Interviewer: What is the target?

Designer: It is a PAC domain-containing protein, or possibly one domain of it, and the binder is a nanobody. The site combines helices, strands and neighbouring loops. All structures and outcomes here come from computation, not laboratory measurement.

Interviewer: The target sequence is: MDILDKYIKFLDFLVEFLGKDTEVVLQDFRNGFDHSVVYIKNNLSGRKKGAPATDFVMDVFKSKIYLHKDYIVNYRTKSLNGMQLYSSSFFIKENNKLIGMICLNTDKSKILKLKNLFEASLKIIDEETTIEYIDDDEELVKETFFSNSENLIDAVILEETQGKDISKYPLTKDEKVAIVRSLYQKEFFNLKNSIEKLANVFSMSEVSIYKYIQQVKSEQ

The starting nanobody, numbered sequentially along its chain, is: EVQLVESGGGLVQAGGSLRLSCAASGFTSSYSQMGWYRQAPGKQRVVVASIMSGDFTFYSNSVKGRFTISRDNAKNTVYLQMNSLKPEDTAVYYCAKLGLIISDDYVKLKEYWGQGTQVTVSS

Computed backbone of the complex, before any changes:
Amino acid sequence: MDILDKYIKFLDFLVEFLGKDTEVVLQDFRNGFDHSVVYIKNNLSGRKKGAPATDFVMDVFKSKIYLHKDYIVNYRTKSLNGMQLYSSSFFIKENNKLIGMICLNTDKSKILKLKNLFEASLKIIDEETTIEYIDDDEELVKETFFSNSENLIDAVILEETQGKDISKYPLTKDEKVAIVRSLYQKEFFNLKNSIEKLANVFSMSEVSIYKYIQQVKSEQ
Amino acid sequence: EVQLVESGGGLVQAGGSLRLSCAASGFTSSYSQMGWYRQAPGKQRVVVASIMSGDFTFYSNSVKGRFTISRDNAKNTVYLQMNSLKPEDTAVYYCAKLGLIISDDYVKLKEYWGQGTQVTVSS
């Protein structure tokens, strides 16, 4: 009859589906934080059942984000041994009170190493084959997870411009239209302040962004 | 405001001992994931030891059995006891705390670092 017991079978399913690189944790906050871990599989941290909450849990409580959202996904964390993890949290609430949390912590170290290898290889190929002068620029290539609207803009720009560094190379009108089309299909413009954020990225007025949006709408 | 202040570094002979302290303010360290990292010249900063709530600890293989991390919650301070020091332990040692900045638009890992304290181990 306990509200948290309803999740156990689902968590067992997730553990099998997600595989050994994802730690799955259920936390119960109803009796405090000192023994809040009531379910843990595929342990990446050395924790076990009965472990206390972390300061990440405290940050969630301080932020009160659970009053506005049911979950947060794909944010970076680190394990005790310094391993970079990608984390997600689902908030279990009763009468707007945060009573529990499902935490997923994924080790993506192998895929990140492969990505870095490809990036280094592409830089060598560009240096060997390009006629253009290659400036010392900031590496913009980082793994993108859609945890907020700025990450989505960056991901779409990378996709639609094939990796253009917009701080050095201005977007063309056609590129801006393509970016707006992709963002429109992803319902980006339903997000708070989305037009303002895109206007800042494109270095243009919000009115100009509205014009692009209307153009894309007329294509439906 | 989160602040971390390291102390206790210095010059020591091989085989000697040092105790580093990290005085913390702006948060309660008893629930925090905190750690000691070190950076040798020309190398990347790497974890040496970490501690989290419930006193779960981690030690890198290079320091296991020689270093002990501990916490004094009354003083809001984390310690690193370094015994049997070797010349390869020479580095700047940093205290660190991890946290999350959470808003409706994003969640971002924030790493808080002290200024570092130099440890030099001579032959």

What happens with the nanobody mutations M52I and K110Y? M52 in CDR2 rests against target R47 and L80, while K110 has no steady partner.

Designer: Computed binding goes down, so the starting design remains our template, the best design so far. I52 touches the same pair and Y110 finds no partner, leaving the loss unexplained.

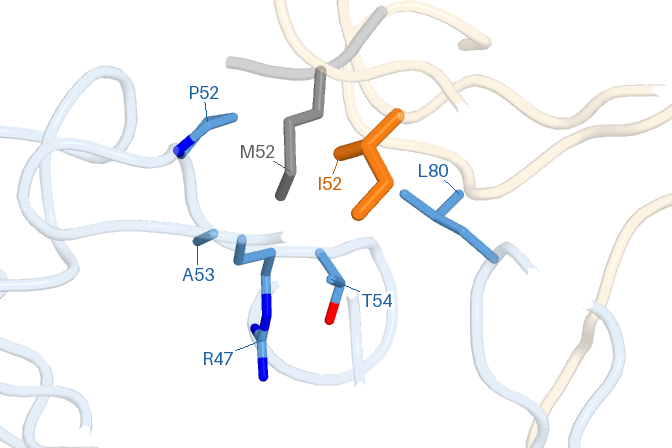
M52I near target R47, P52 and L80, with the old side chain gray, the new one orange and target residues blue. Here and below, any dashes link polar atoms that lie close in one sampled model; the text goes by what most predictions agree on, which may be fewer bonds.

Interviewer: And I102T with Y106V, in CDR3? I102 lies against target D59, V60, S63 and I65; Y106 makes no lasting contact.

Designer: The pair is predicted to weaken binding. T102 keeps only I65, although binder D105 gains target K69. Smaller, polar threonine probably covers this helical patch less well.

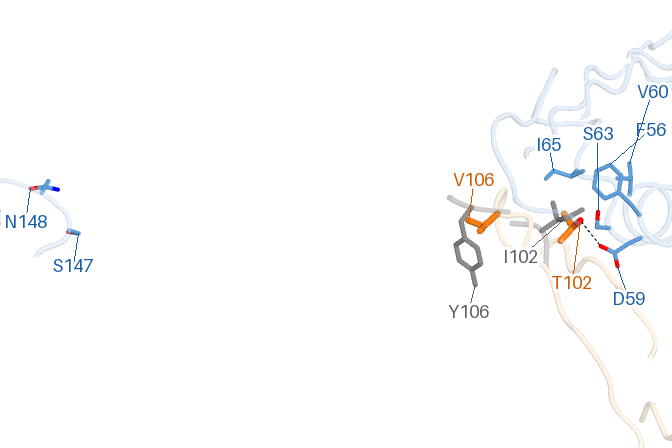
I102T and Y106V, with target D59, V60, S63 and I65.

Interviewer: What about D104L and E111L? D104 hydrogen-bonds to target H68 and, through its backbone, K69. E111 forms a salt bridge with target K78.

Designer: Predicted affinity decreases. L104 retains only the backbone bond, L111 merely touches K78, and binder I102 loses target S63. Losing polar partnerships may be the cost, but neither mutation is isolated.

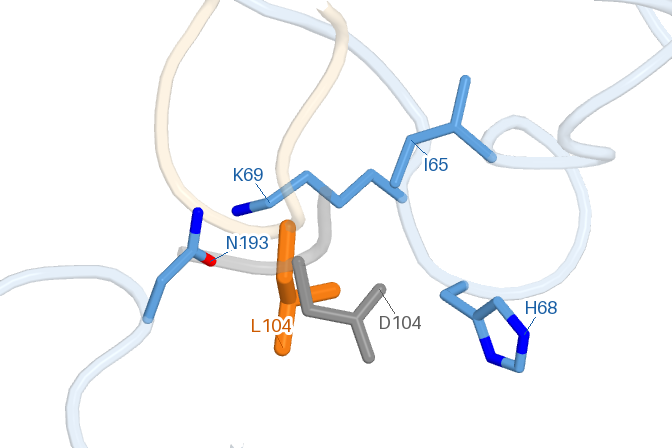
D104L beside target I65, H68 and K69.

Interviewer: Consider F58L, D104S, V107I and L109A. Besides D104's bonds, this involves F58 on target L80 and N81, V107 on target I72 and Y75, and L109 on target F56, R76 and T77.

Designer: Computed binding drops sharply, and the complex has no reliable arrangement. Trimming several contact residues together may remove too much support.

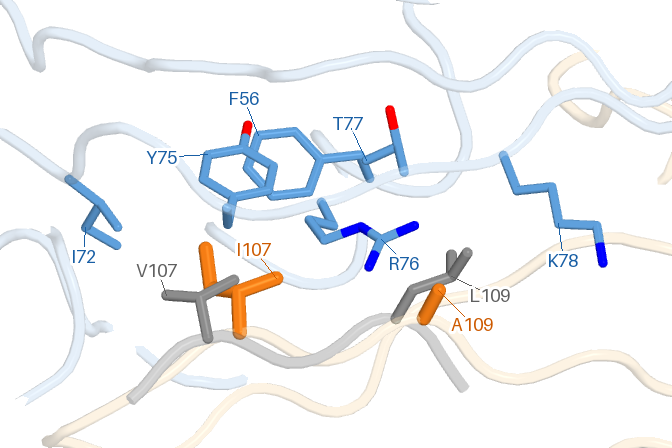
V107I and L109A near target F56, I72, Y75, R76 and T77.

Interviewer: How about S50F, M52T, G99K and I102W? S50 hydrogen-bonds to target L80's backbone, M52 touches target R47 and L80, G99 grazes target F56 and D59, and I102 covers the helical patch.

Designer: They are predicted to be strongly deleterious. The nanobody cannot be placed with confidence, so crowding by three larger side chains is only a guess.

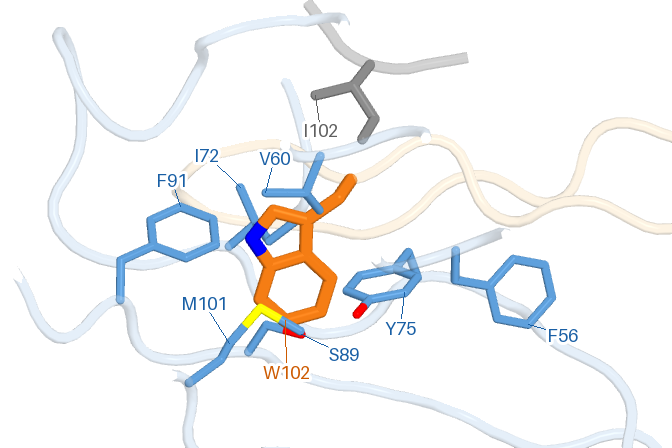
I102W, laid onto the template's pose, near target F56, V60, I72 and Y75.

Interviewer: And Q33S, F56N, Y106W and L109Y? Q33 in CDR1 bonds to the target backbone at K78 and S79. Binder F56 touches target A51, Y106 is free, and L109 meets target F56, R76 and T77.

Designer: This mutant is predicted to bind more weakly. S33 loses those bonds, N56 bonds to target S45's backbone, W106 brushes target I65, and Y109 trades target F56 for K78. Serine may be too short to replace glutamine.

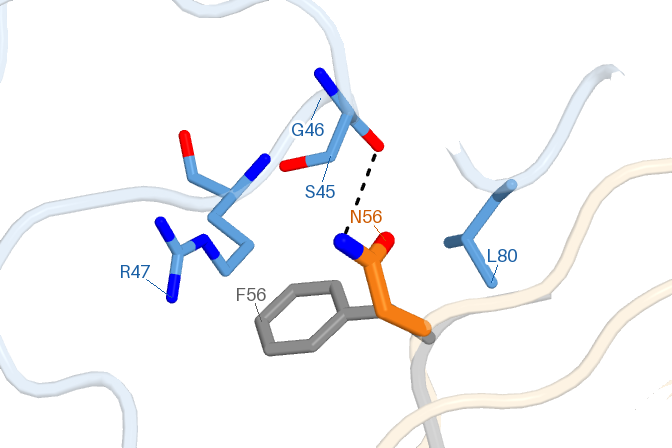
F56N near target S45, G46 and R47, with the old binder laid onto the new pose.

Interviewer: What of Y31F, S53R, F58S and I102W? Y31 hydrogen-bonds to target D34, and S53 to target A53's backbone. F58 lies on target L80 and N81, and I102 on the helical patch.

Designer: Predicted affinity decreases greatly. No trustworthy pose emerges, so contacts cannot say why. Both I102W mutants fare badly, but each carries other mutations.

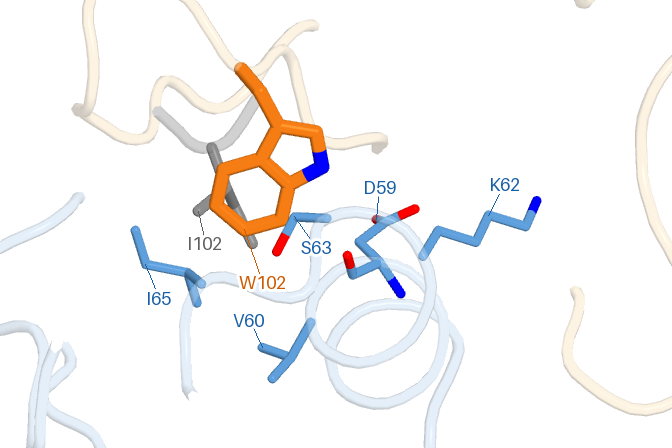
I102W, laid onto the template's pose, beside target D59, V60, S63 and I65.

Interviewer: Suppose M52I comes with F56Y. The methionine touches target R47 and L80, and the phenylalanine only target A51.

Designer: Computed binding goes up, and both mutations enter the template. I52 contacts target P52 and L80, while Y56 spans target R47, A51 and P52. Binder S32 gains a backbone bond to target D55, though Q33's bond to target K78 and V47's contact with target N81 disappear. Tyrosine's polar-tipped ring plausibly suits this partly charged loop, but it never appears alone.

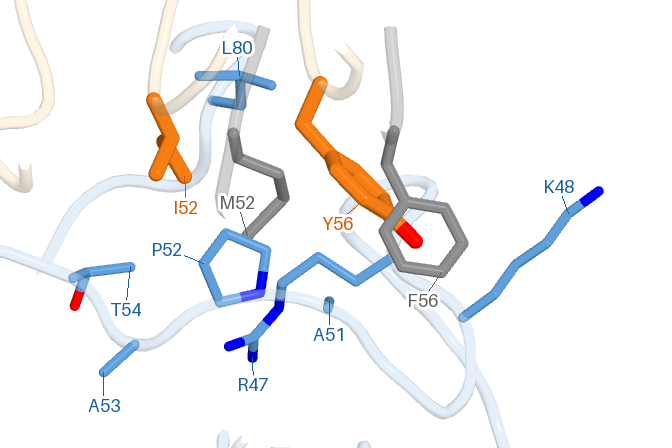
F56Y and M52I among target R47, A51, P52 and L80.

Interviewer: What do L100K and Y112I do? L100 sits against target F56, D59 and Y75; Y112 has no stable contact.

Designer: They are predicted to weaken binding severely. The pose shifts, and K100 touches target F56, Y75 and T77 but loses D59. Bonds from S32 to target D55 and from D104 to target K69 also vanish. This aromatic patch probably accommodates a charge poorly.

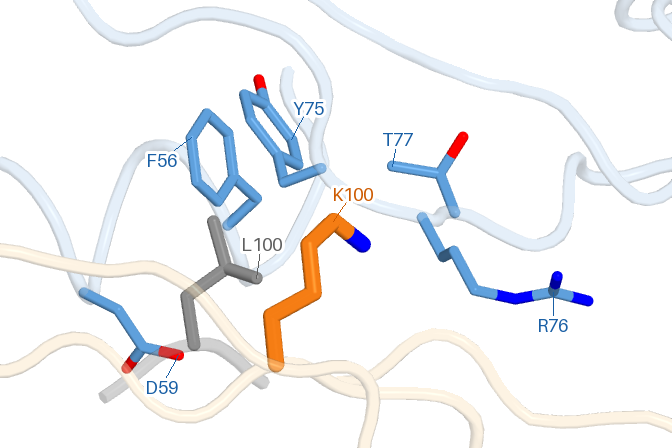
L100K with target F56, D59, Y75 and T77.

Interviewer: Take S32Y, Q33M, S103A and L109A. S32 and Q33 bond to target D55, and Q33 also to target S79. S103 skims target I65, and L109 contacts target F56, T77 and K78.

Designer: The combination is predicted to be deleterious. Y32 and M33 make contact without those hydrogen bonds, and A109 scarcely reaches the target. The nanobody moves, and Y31 loses target F33 and D34. The small or polar CDR1 residues may help position the loop.

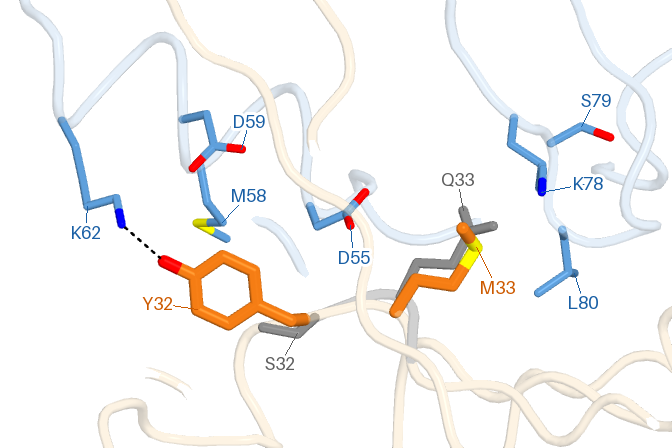
Q33M and S32Y near target D55, M58, S79 and L80.

Interviewer: And F58Y with D105Y? F58 leans on target L80 and N81, while D105 has no regular partner.

Designer: They are predicted to be neutral, so the template stays. Y58 keeps both contacts and Y105 adds none, while S32's backbone bond to target D55 and I52's contact with target P52 lapse. Either ring seems acceptable at binder position 58.

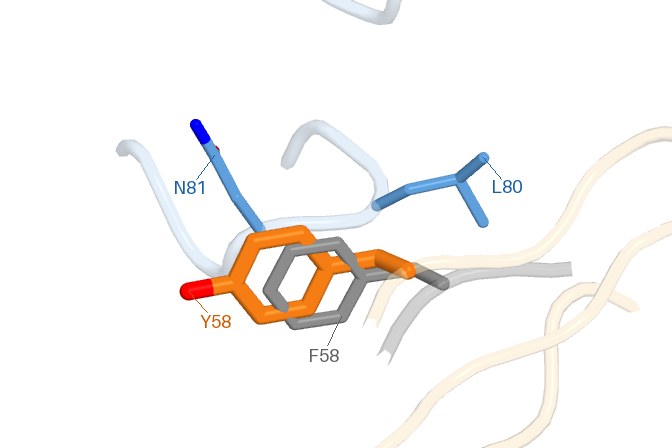
F58Y against target L80 and N81.

Interviewer: How do Y56L and D104V fare? Y56 covers target R47, A51 and P52, and D104 bonds to target H68 and K69.

Designer: Computed binding goes down. In a shifted pose, L56 meets target G46, R47 and L80. V104 touches H68 and keeps the backbone bond to K69. A flat ring may fit the target's A51 and P52 better than branched leucine.

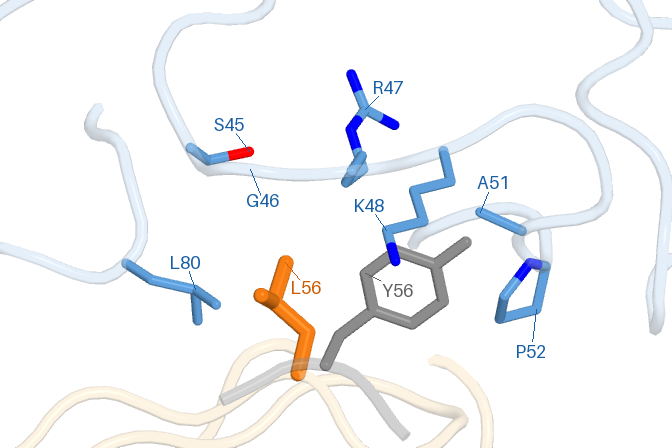
Y56L among target G46, R47, A51, P52 and L80.

Interviewer: What about S53G, F58Y, L98P and L100Y? S53 grazes target P52, and F58 touches target L80 and N81. L98 meets target F56 and K78, and L100 target F56, D59 and Y75.

Designer: Predicted affinity increases, and all four join the template. Y100 lies against target D55, F56, D59 and T77 and bonds to K78's backbone. P98 touches target D55, Y58 keeps its partners, and G53 has none. Framework Y37 gains target K78, and V47 gains target N81 and G82. The broad, uncharged ring may fill the patch while proline stiffens CDR3, though their contributions cannot be separated.

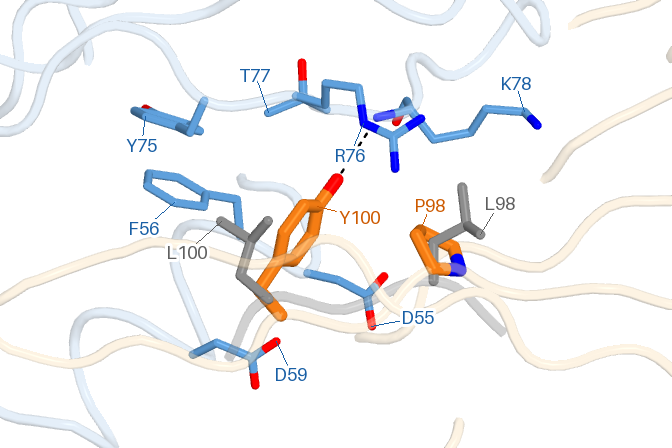
L100Y and L98P with target D55, F56, D59, T77 and K78.

Interviewer: And S30R with D104L? S30 has no steady contact, and D104 now holds only its backbone bond to target K69.

Designer: The pair is predicted to strengthen binding and is carried forward. R30 forms a salt bridge with target D34. L104 keeps the backbone bond and adds target I65 and H68. D104L also appears in the weaker E111L mutant, so either its effect depends on context or R30 supplies the gain.

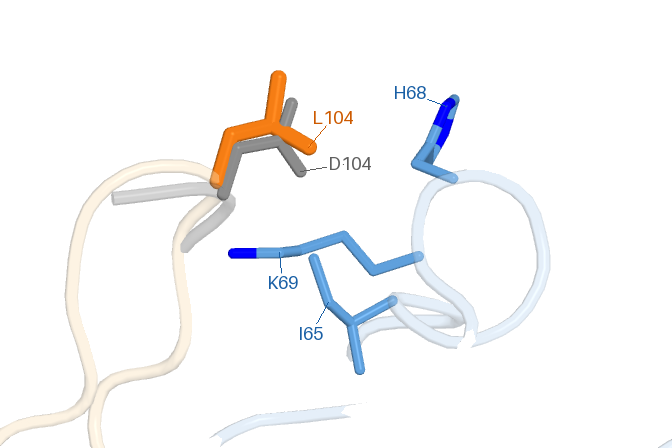
D104L alongside target I65, H68 and K69.

Interviewer: What follows from Y31H and G99N? Y31 contacts target F33, D34 and M58, hydrogen-bonding to D34. G99 brushes target D59.

Designer: Predicted affinity decreases. H31 retains only M58, and N99 still hardly reaches D59. Histidine probably lacks tyrosine's reach.

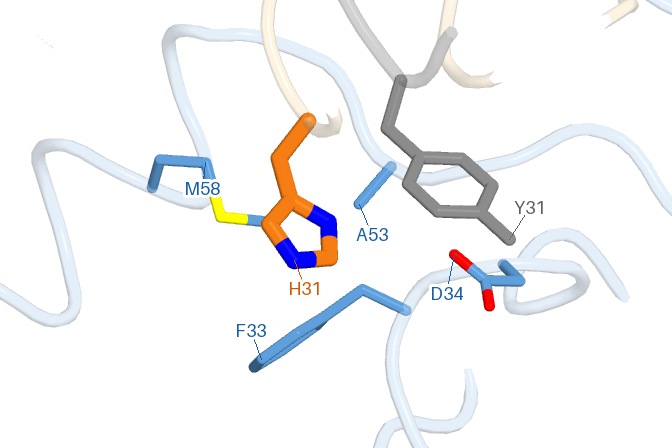
Y31H near target F33, D34 and M58.

Interviewer: And Q33R with P98N? Q33 bonds to target D55 and the backbone of K78 and S79, and touches L80. P98 rests on target D55.

Designer: Computed binding goes down steeply. R33 loses S79 and L80 and sits near target R47, while N98 makes only glancing contacts. Repulsion between the arginines is a likely contributor, perhaps alongside a looser CDR3.

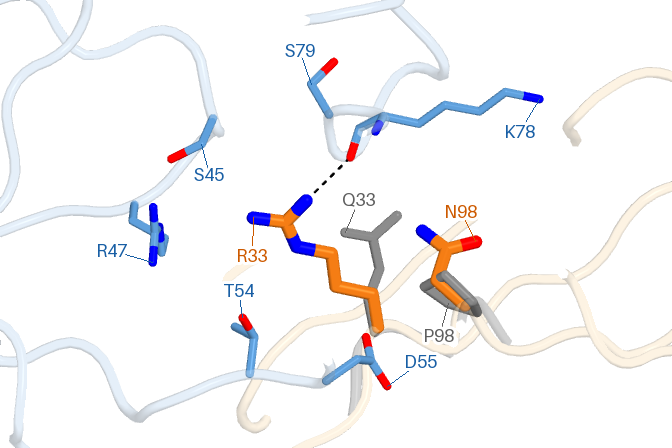
Q33R and P98N near target R47, D55, K78 and S79, with the old binder laid onto the new pose.

Interviewer: Which design is best overall?

Designer: It carries S30R, M52I, S53G, F56Y, F58Y, L98P, L100Y and D104L. Its interface is confidently modelled, and its predicted binding is far better than the starting design's.

Its sequence is: EVQLVESGGGLVQAGGSLRLSCAASGFTSRYSQMGWYRQAPGKQRVVVASIIGGDYTYYSNSVKGRFTISRDNAKNTVYLQMNSLKPEDTAVYYCAKPGYIISLDYVKLKEYWGQGTQVTVSS

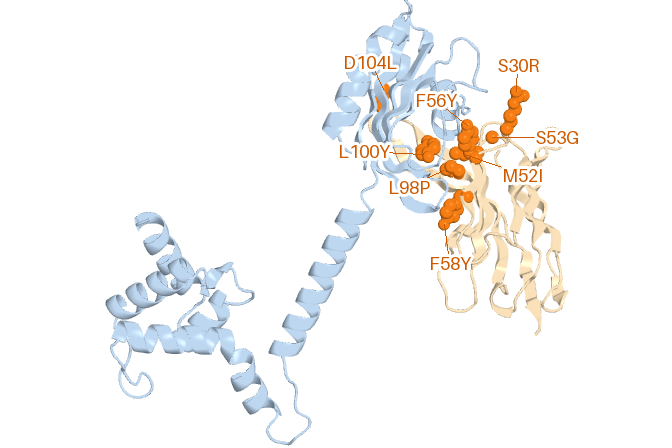
The whole final complex, with the target pale blue, the binder pale orange and side chains that differ from the start as orange spheres.

Interviewer: So what does this target want from a binder?

Designer: Mutations come in groups, so single-position lessons are inferences. In CDR1, the predictions favor a positive R30 and a long, hydrogen-bonding Y31 facing target D34, a small polar S32 at target D55, and a neutral Q33 reaching the backbone of target K78 and S79. In CDR2, they favor small S50 and hydrophobic I52 beside target L80, with aromatic rings at binder positions 56 and 58.

In CDR3, they favor P98 and a large, uncharged Y100 around target D55 and F56, with aliphatic I102, L104, V107 and L109 covering the helical patch and strands. Binder K97 and E111 supply opposite charges for target D55 and K78. The predictions argue against lysine at binder position 100, arginine at 33, threonine or tryptophan at 102, and alanine at 109.